Researcher: This site on bacterial ribosomal protein uS5 mixes hydrophobic patches with loops and strands rich in both charges. How does an antibody Fv satisfy such a varied surface?

The target: MRRMIRKNTRIKDEFDSKLLDLARVSHTRAGGKKIRFRAVMVIGNKKGKVGVASASGLDVAAAIGKATRLAKKKAIEVPTINETIPHEVFAKFSSAKVLLKPQKKGRGLVAGGTVRVICSLAGIKNISSKVLGTTRNKLNNAMAVIKALKQLKTRN

The starting Fv: VH: DVQLVESGGGLVQPGGSRKLSCSASGFYIIIRRMHWVRQAPEKGLEWVAYIKQIDNEKYYADTVKGRFTISRDDPKNTLFLQMTSLRSEDTAMYYCVREYDELLDEDGNFWGQGTTLTVSS VL: DIVMTQATSSVPVTPGESVSISCRSSKSVVNSSGENKLYWFLQRPGQSPQLLIYRASNRASGVPDRFSGSGSGTAFTLTISRLEAEDVGVYYCMQNLYVSLTFGAGTKLELK

Modelled complex:
Amino acid sequence: MRRMIRKNTRIKDEFDSKLLDLARVSHTRAGGKKIRFRAVMVIGNKKGKVGVASASGLDVAAAIGKATRLAKKKAIEVPTINETIPHEVFAKFSSAKVLLKPQKKGRGLVAGGTVRVICSLAGIKNISSKVLGTTRNKLNNAMAVIKALKQLKTRN
Amino acid sequence: DVQLVESGGGLVQPGGSRKLSCSASGFYIIIRRMHWVRQAPEKGLEWVAYIKQIDNEKYYADTVKGRFTISRDDPKNTLFLQMTSLRSEDTAMYYCVREYDELLDEDGNFWGQGTTLTVSS
Amino acid sequence: DIVMTQATSSVPVTPGESVSISCRSSKSVVNSSGENKLYWFLQRPGQSPQLLIYRASNRASGVPDRFSGSGSGTAFTLTISRLEAEDVGVYYCMQNLYVSLTFGAGTKLELK
């Protein structure tokens, strides 16, 4: 029934997705080299839900599709207040370390790369971050951000 | 460098069929919102169709519903517009369009150069 | 269904002058995050459309600061200060809140 109504009047989809990293991986085996792709995907609804996952596939599209499905399954809810996070949080994942700080309205996303993508898809308008680790592993940095966001608490 | 190259236009008789192609390079179309937009001679821009990134969700302008199908071949990084039951009012320049994303895009033209379809006896 | 209206179809212009182009939407183009999903494009003669302004007021990369956008909700304005000869062409507003993209009819700037 609802699919018979004019689709053109729908506001754009609840979930958006971004490719954070894509790597081509070769493996040497008895039959020669095998090529696989590994994708890291971030998904979010810009209203507090965000997820991150990695997956491999035989082509780029397969890796992206699988990672997206996994990221939706792993999605978390992030509490926000006044378009920012409720309090400062720190997390470590492997060698990745991240500090997230609330910011006043109008300051925007004072964050780079991985943090900016995740916070934007979570719907966080104002935040700052410091990446305190030295790793360039985008998945590990993303997982550190997710771990930090999971620590957020609302006051009662 | 980002490029979008349309092809497959030309002269077609009313009631005929045609498939337009858009070859993309410099990015993967599976992760972007992709559209077809057309412009009739000396007229404005008219949205035709949209395919959502990642999944197969598709949307069409009422003027083309039931006649046109948007699709993509992700391994070949190519967008398509299959057109059937063509009418003279479908005569236009057809553009392949990558929707702007301020998180991902730095600059540049997000429209192809277009391919012309002429529906005439 | 959302209608985008550009009341003026053509404006004769002289280099050096300031020009404003209006766009109105029949429904609000504000998303749940408070962002105005309103975009401005320039189509120069013989060229594909080029993005000028995103989210009502933000210049796209490489767009000169003589272009500015303003407005919110249902009423928007593109202003070109100190117009240059290369600025002639057709200006379109577009909404991007709904899955369909809806364009205004265009406003053509022509040299006198």
């Amino acid at each position: 029934m609802r699919r018979m109504i004019r689709k053109n009047t729908r506001i754009k989809d609840e979930f958006d997705s971004k490719l954070l990293d894509l790597a081509r991986v070769s493996h040497t085996r008895a039959g020669g080299k095998k090529i696989r792709f590994r994708a890291v995907m971030v998904i979010g609804n810009k209203k507090g839900k965000v997820g991150v996952a990695s997956a491999s596939g035989l082509d780029v599209a397969a890796a992206i599709g699988k990672a997206t499905r996994l990221a939706k399954k792993k999605a978390i809810e992030v509490p926000t207040i006044n378009e920012t996070i409720p309090h400062e949080v720190f997390a470590k994942f492997s060698s990745a370390k991240v500090l997230l700080k609330p910011q006043k309205k109008g300051r925007g996303l004072v964050a780079g790369g991985t943090v900016r993508v995740i916070c934007s898809l979570a719907g966080i308008k104002n935040i700052s971050s410091k990446v305190l680790g030295t790793t360039r592993n985008k998945l590990n940095n993303a997982m550190a951000v997710i771990k930090a966001l999971k620590q957020l608490k609302t006051r009662n | 460098d980002v490029q979008l190259v349309e092809s497959g236009g030309g002269l077609v008789q009313p009631g005929g069929s045609r498939k337009l192609s858009c070859s993309a390079s410099g990015f993967y179309i599976i992760i972007r919102r992709m559209h077809w937009v057309r412009q009739a001679p000396e007229k404005g821009l008219e949205w035709v169709a949209y395919i959502k990134q990642i999944d197969n969700e598709k949307y069409y302008a009422d003027t083309v519903k039931g006649r046109f199908t948007i699709s993509r071949d992700d391994p070949k990084n190519t967008l398509f517009l299959q057109m059937t039951s063509l009418r003279s009012e479908d005569t236009a320049m057809y553009y392949c369009v990558r929707e702007y994303d301020e998180l991902l895009d730095e600059d540049g033209n997000f429209w192809g150069q277009g391919t012309t379809l002429t529906v005439s006896s | 269904d959302i209608v985008m209206t550009q009341a003026t179809s053509s404006v004769p212009v002289t280099p050096g002058e300031s020009v404003s182009i209006s766009c109105r939407s029949s429904k609000s183009v504000v998303n749940s995050s408070g962002e105005n999903k309103l975009y401005w494009f320039l189509q120069r003669p013989g060229q594909s459309p080029q993005l000028l302004i995103y989210r009502a007021s933000n210049r796209a990369s490489g767009v000169p600061d003589r272009f500015s956008g303003s407005g919110s909700g249902t009423a928007f304005t593109l202003t070109i200060s100190r117009l240059e000869a290369e600025d002639v062409g057709v200006y379109y507003c577009m909404q991007n809140l709904y899955v369909s993209l809806t364009f205004g009819a265009g406003t053509k700037l022509e040299l006198k």

Modeller: Every structure and outcome here is computed, and none comes from a binding measurement. Binder residues carry HC or LC for heavy or light chain, numbered sequentially along each, and unlabelled residues are the target's. Each mutant is compared with the template, the best design so far.

Researcher: What does HC Ile54Thr + HC Leu103Ile do?

Modeller: It comes out level in the prediction. HC Thr54, in CDR-H2, keeps the contact with Thr68. In CDR-H3, HC Ile103 still meets Ser120 but trades Arg116 for Lys18, Lys46 and Leu121. Neither replacement is kept.

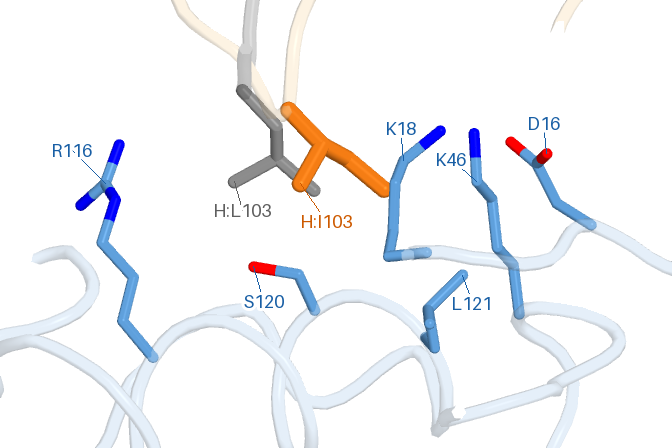
HC Leu103Ile near Lys18, Arg116, Ser120 and Leu121, with the old side chain gray, the new one orange and target residues blue. Dashes in these pictures mark polar contacts in a single prediction; the text goes by what most predictions agree on, which may be fewer bonds.

Researcher: And LC Ser33Asp, in CDR-L1?

Modeller: Predicted binding is about the same. The serine only grazes Lys46 and Lys125, and the aspartate grazes Lys125 without forming a salt bridge. The template stays.

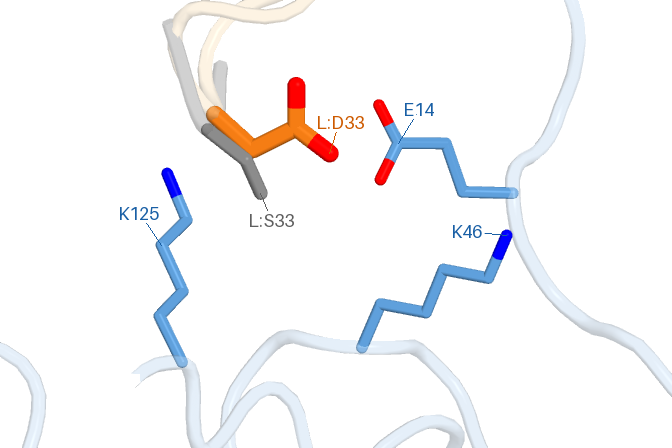
LC Ser33Asp with Glu14, Lys46 and Lys125.

Researcher: What about HC Tyr28Phe, in CDR-H1?

Modeller: The prediction shows a tie, so tyrosine remains. Both rings rest against Leu22 and Val60, suggesting that the hydroxyl adds little on this hydrophobic patch.

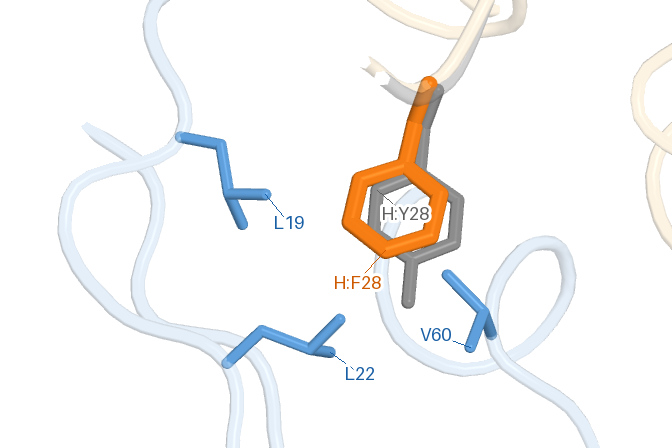
HC Tyr28Phe with Leu19, Leu22 and Val60.

Researcher: How does LC Glu35Tyr fare?

Modeller: It also comes out even in the prediction and is dropped. Neither side chain holds a lasting target contact from this CDR-L1 position.

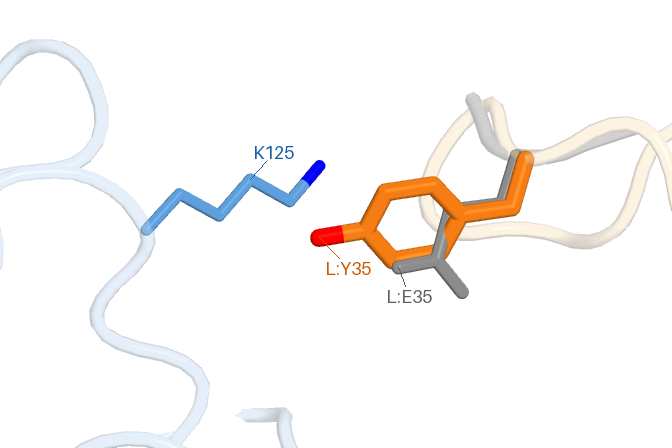
LC Glu35Tyr with Lys125.

Researcher: And HC Leu104Phe, in CDR-H3?

Modeller: That mutant is predicted to bind better and becomes the template. Leucine lies against Lys18 alone, while phenylalanine also reaches Val117 and Leu121. The larger ring probably buries more nonpolar surface between the lysine's hydrocarbon stem and the helix.

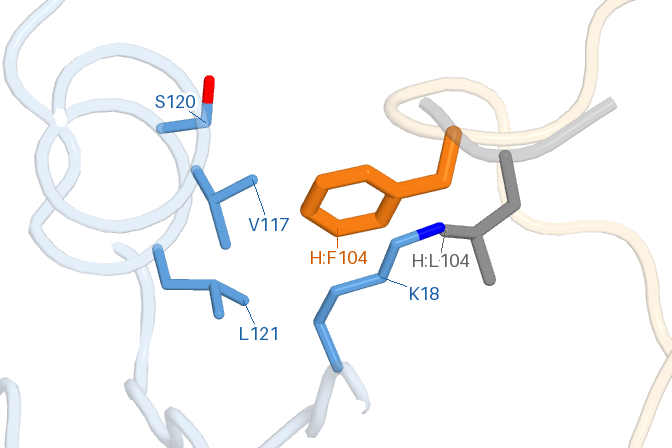
HC Leu104Phe with Lys18, Val117, Ser120 and Leu121.

Researcher: What happens with HC Glu106Lys + LC Asn96Asp?

Modeller: The pair comes out ahead in the prediction, and both replacements carry forward. In CDR-L3, the hydrogen bond from LC Asn96 to Lys12 becomes a salt bridge, while HC Glu99 loses its own bridge to that lysine. HC position 106, in CDR-H3, has no stable target contact before or after. The new charge pairing may help, but neither replacement appears alone, so the credit cannot be assigned.

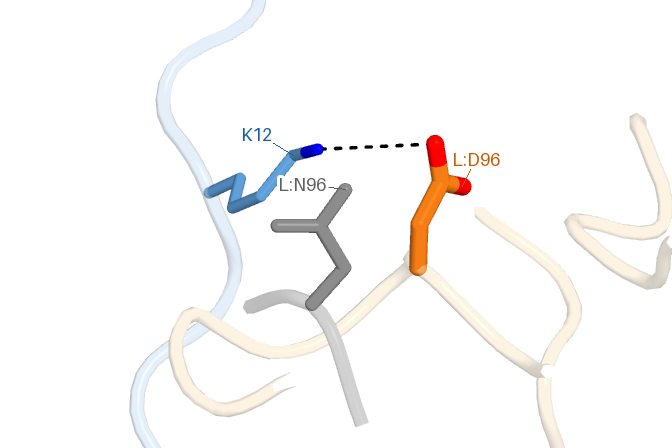
LC Asn96Asp with Lys12.

Researcher: What about LC Ser100Arg, in CDR-L3?

Modeller: It is predicted to bind far worse and is discarded. The serine sits against Asn8 and hydrogen-bonds to it. With arginine, the complex has no reliable modelled arrangement, so the new contacts are unknown. A long cation may fit poorly beside this already basic loop.

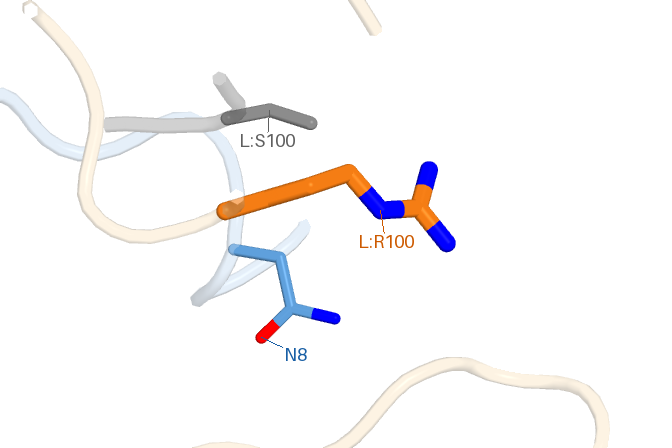
LC Ser100Arg with Asn8.

Researcher: And HC Ile54Val?

Modeller: This mutant comes out ahead in the prediction and is the new template. Valine touches Ile64 and Thr68 just as isoleucine does, so its own contacts don't explain the gain. Elsewhere, HC Ile30 picks up Ile64 and framework HC Asp74 regains Ala61, so the Fv may settle more closely on that helix. The earlier threonine is similar in size, but it is polar and came with a second replacement.

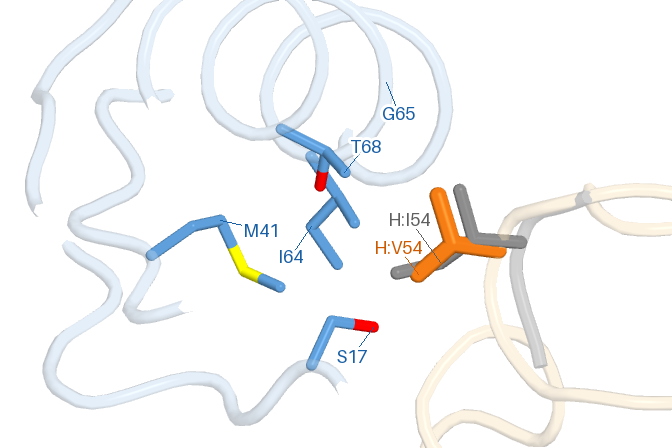
HC Ile54Val with Met41, Ile64, Gly65 and Thr68.

Researcher: What does HC Asp55Glu do, next door?

Modeller: It leaves predicted binding essentially unchanged. The aspartate has no lasting partner, while the longer glutamate forms a salt bridge with Lys72. Perhaps the cost of shedding water offsets that attraction. The template keeps aspartate.

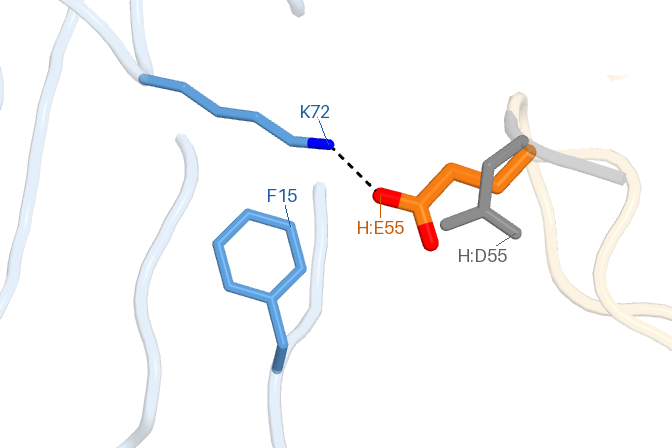
HC Asp55Glu with Phe15 and Lys72.

Researcher: And HC Lys52Asn, in the same loop?

Modeller: It comes out behind in the prediction, so lysine stays. The lysine forms a salt bridge with Asp13 and a hydrogen bond to the Phe15 backbone. Asparagine keeps neither, presumably because it lacks the reach and the charge.

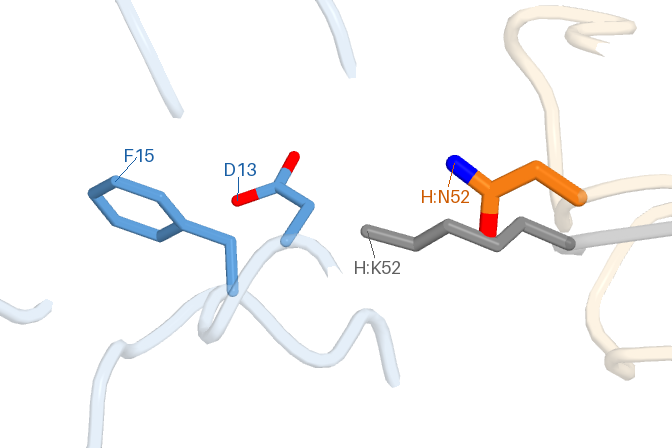
HC Lys52Asn with Asp13 and Phe15.

Researcher: What about the two together, HC Lys52Asn + HC Asp55Glu?

Modeller: The combination is predicted to bind far worse than the template and is rejected. HC Asn52 only brushes Asp13, and HC Gln53 loses its hydrogen bond to Asp16. HC Glu55 bridges to Lys72 but now also sits close to Asp13. Since that glutamate makes no real difference alone, removing the lysine may leave two acids repelling each other.

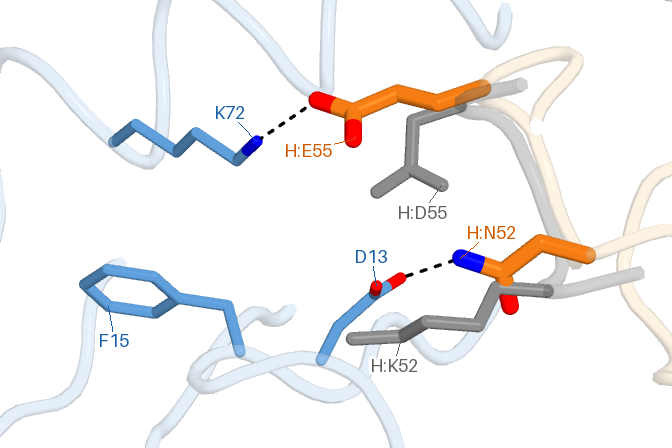
HC Lys52Asn + HC Asp55Glu with Asp13, Phe15 and Lys72.

Researcher: How does LC Ser33Ile fare?

Modeller: It draws level in the prediction and is not adopted. In this template the serine's backbone hydrogen-bonds to Lys125. Isoleucine preserves that bond and adds contact with Lys46 and Lys47, while LC Glu35 slips off Lys125 and LC Arg55 nears the like-charged Lys46. As with aspartate, side-chain identity seems to matter little here.

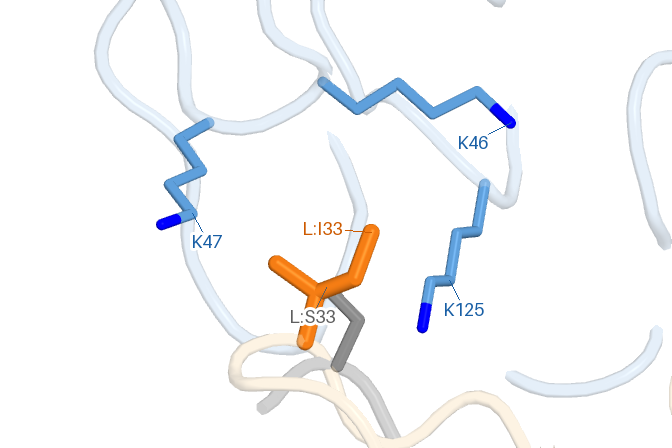
LC Ser33Ile with Lys46, Lys47 and Lys125.

Researcher: And HC Asp101Glu, in CDR-H3?

Modeller: That mutant is predicted to bind worse, so the template stands. Both acids form a salt bridge with Lys18, but glutamate also comes close to Asp16. Its extra methylene probably carries the charge into a repulsive spot.

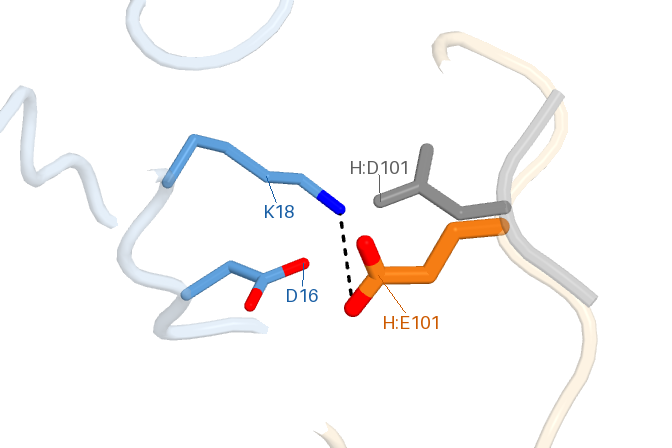
HC Asp101Glu with Asp16 and Lys18.

Researcher: What about HC Asp55Glu + HC Gly108Ser?

Modeller: The prediction barely moves, and neither replacement is kept. HC Glu55 again gains the bridge to Lys72, while HC position 108, in CDR-H3, has no persistent target contact as glycine or serine.

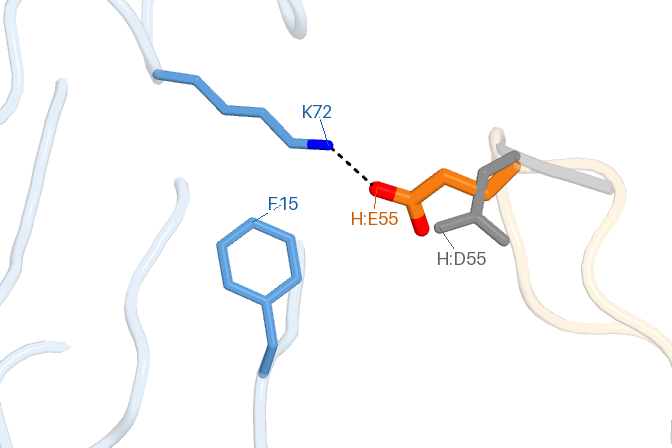
HC Asp55Glu with Phe15 and Lys72.

Researcher: Which design is best overall?

Modeller: The one carrying HC Ile54Val + HC Leu104Phe + HC Glu106Lys + LC Asn96Asp. It is predicted to bind far better than the starting Fv, and its interface is modelled with confidence.

Its sequence: VH: DVQLVESGGGLVQPGGSRKLSCSASGFYIIIRRMHWVRQAPEKGLEWVAYIKQVDNEKYYADTVKGRFTISRDDPKNTLFLQMTSLRSEDTAMYYCVREYDELFDKDGNFWGQGTTLTVSS VL: DIVMTQATSSVPVTPGESVSISCRSSKSVVNSSGENKLYWFLQRPGQSPQLLIYRASNRASGVPDRFSGSGSGTAFTLTISRLEAEDVGVYYCMQDLYVSLTFGAGTKLELK

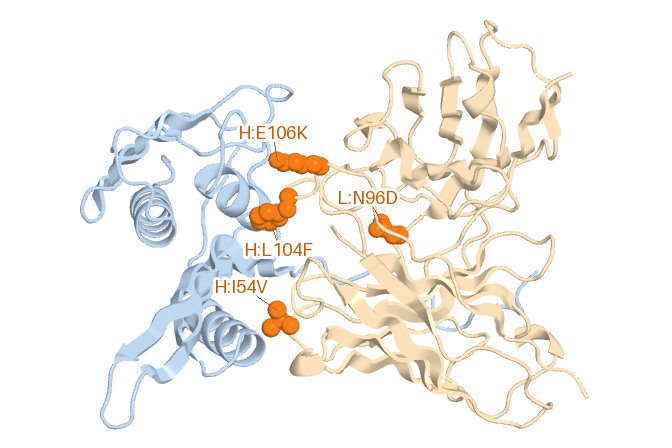
The final complex, with the target pale blue, the binder pale orange and side chains that differ from the start as orange spheres.

Researcher: So what does this target want from a binder?

Modeller: The predictions favor hydrophobic cover on the helices and precisely placed charges beside the stretch from Lys12 to Lys18. An aromatic ring at HC position 28 covers Leu22 and Val60, while HC Ile30, HC Ile31 and a compact HC Val54 surround Ile64. HC Leu103 meets Arg116 and Ser120, and the larger HC Phe104 spans Lys18 and Val117.

Among the charges, they favor a long cation at HC position 52 for Asp13 and a short acid at HC position 101 for Lys18. LC Asp96 pairs with Lys12, though its gain is shared with HC Lys106. LC Leu97 and LC Val99 hold Lys12 and Arg10 through backbone hydrogen bonds, with a small LC Ser100 against Asn8.

They disfavor arginine at LC position 100, a longer acid near Asp16, and losing HC Lys52, especially alongside HC Glu55. Extra contacts with Lys47 or Lys72 bring no predicted gain in these mutants.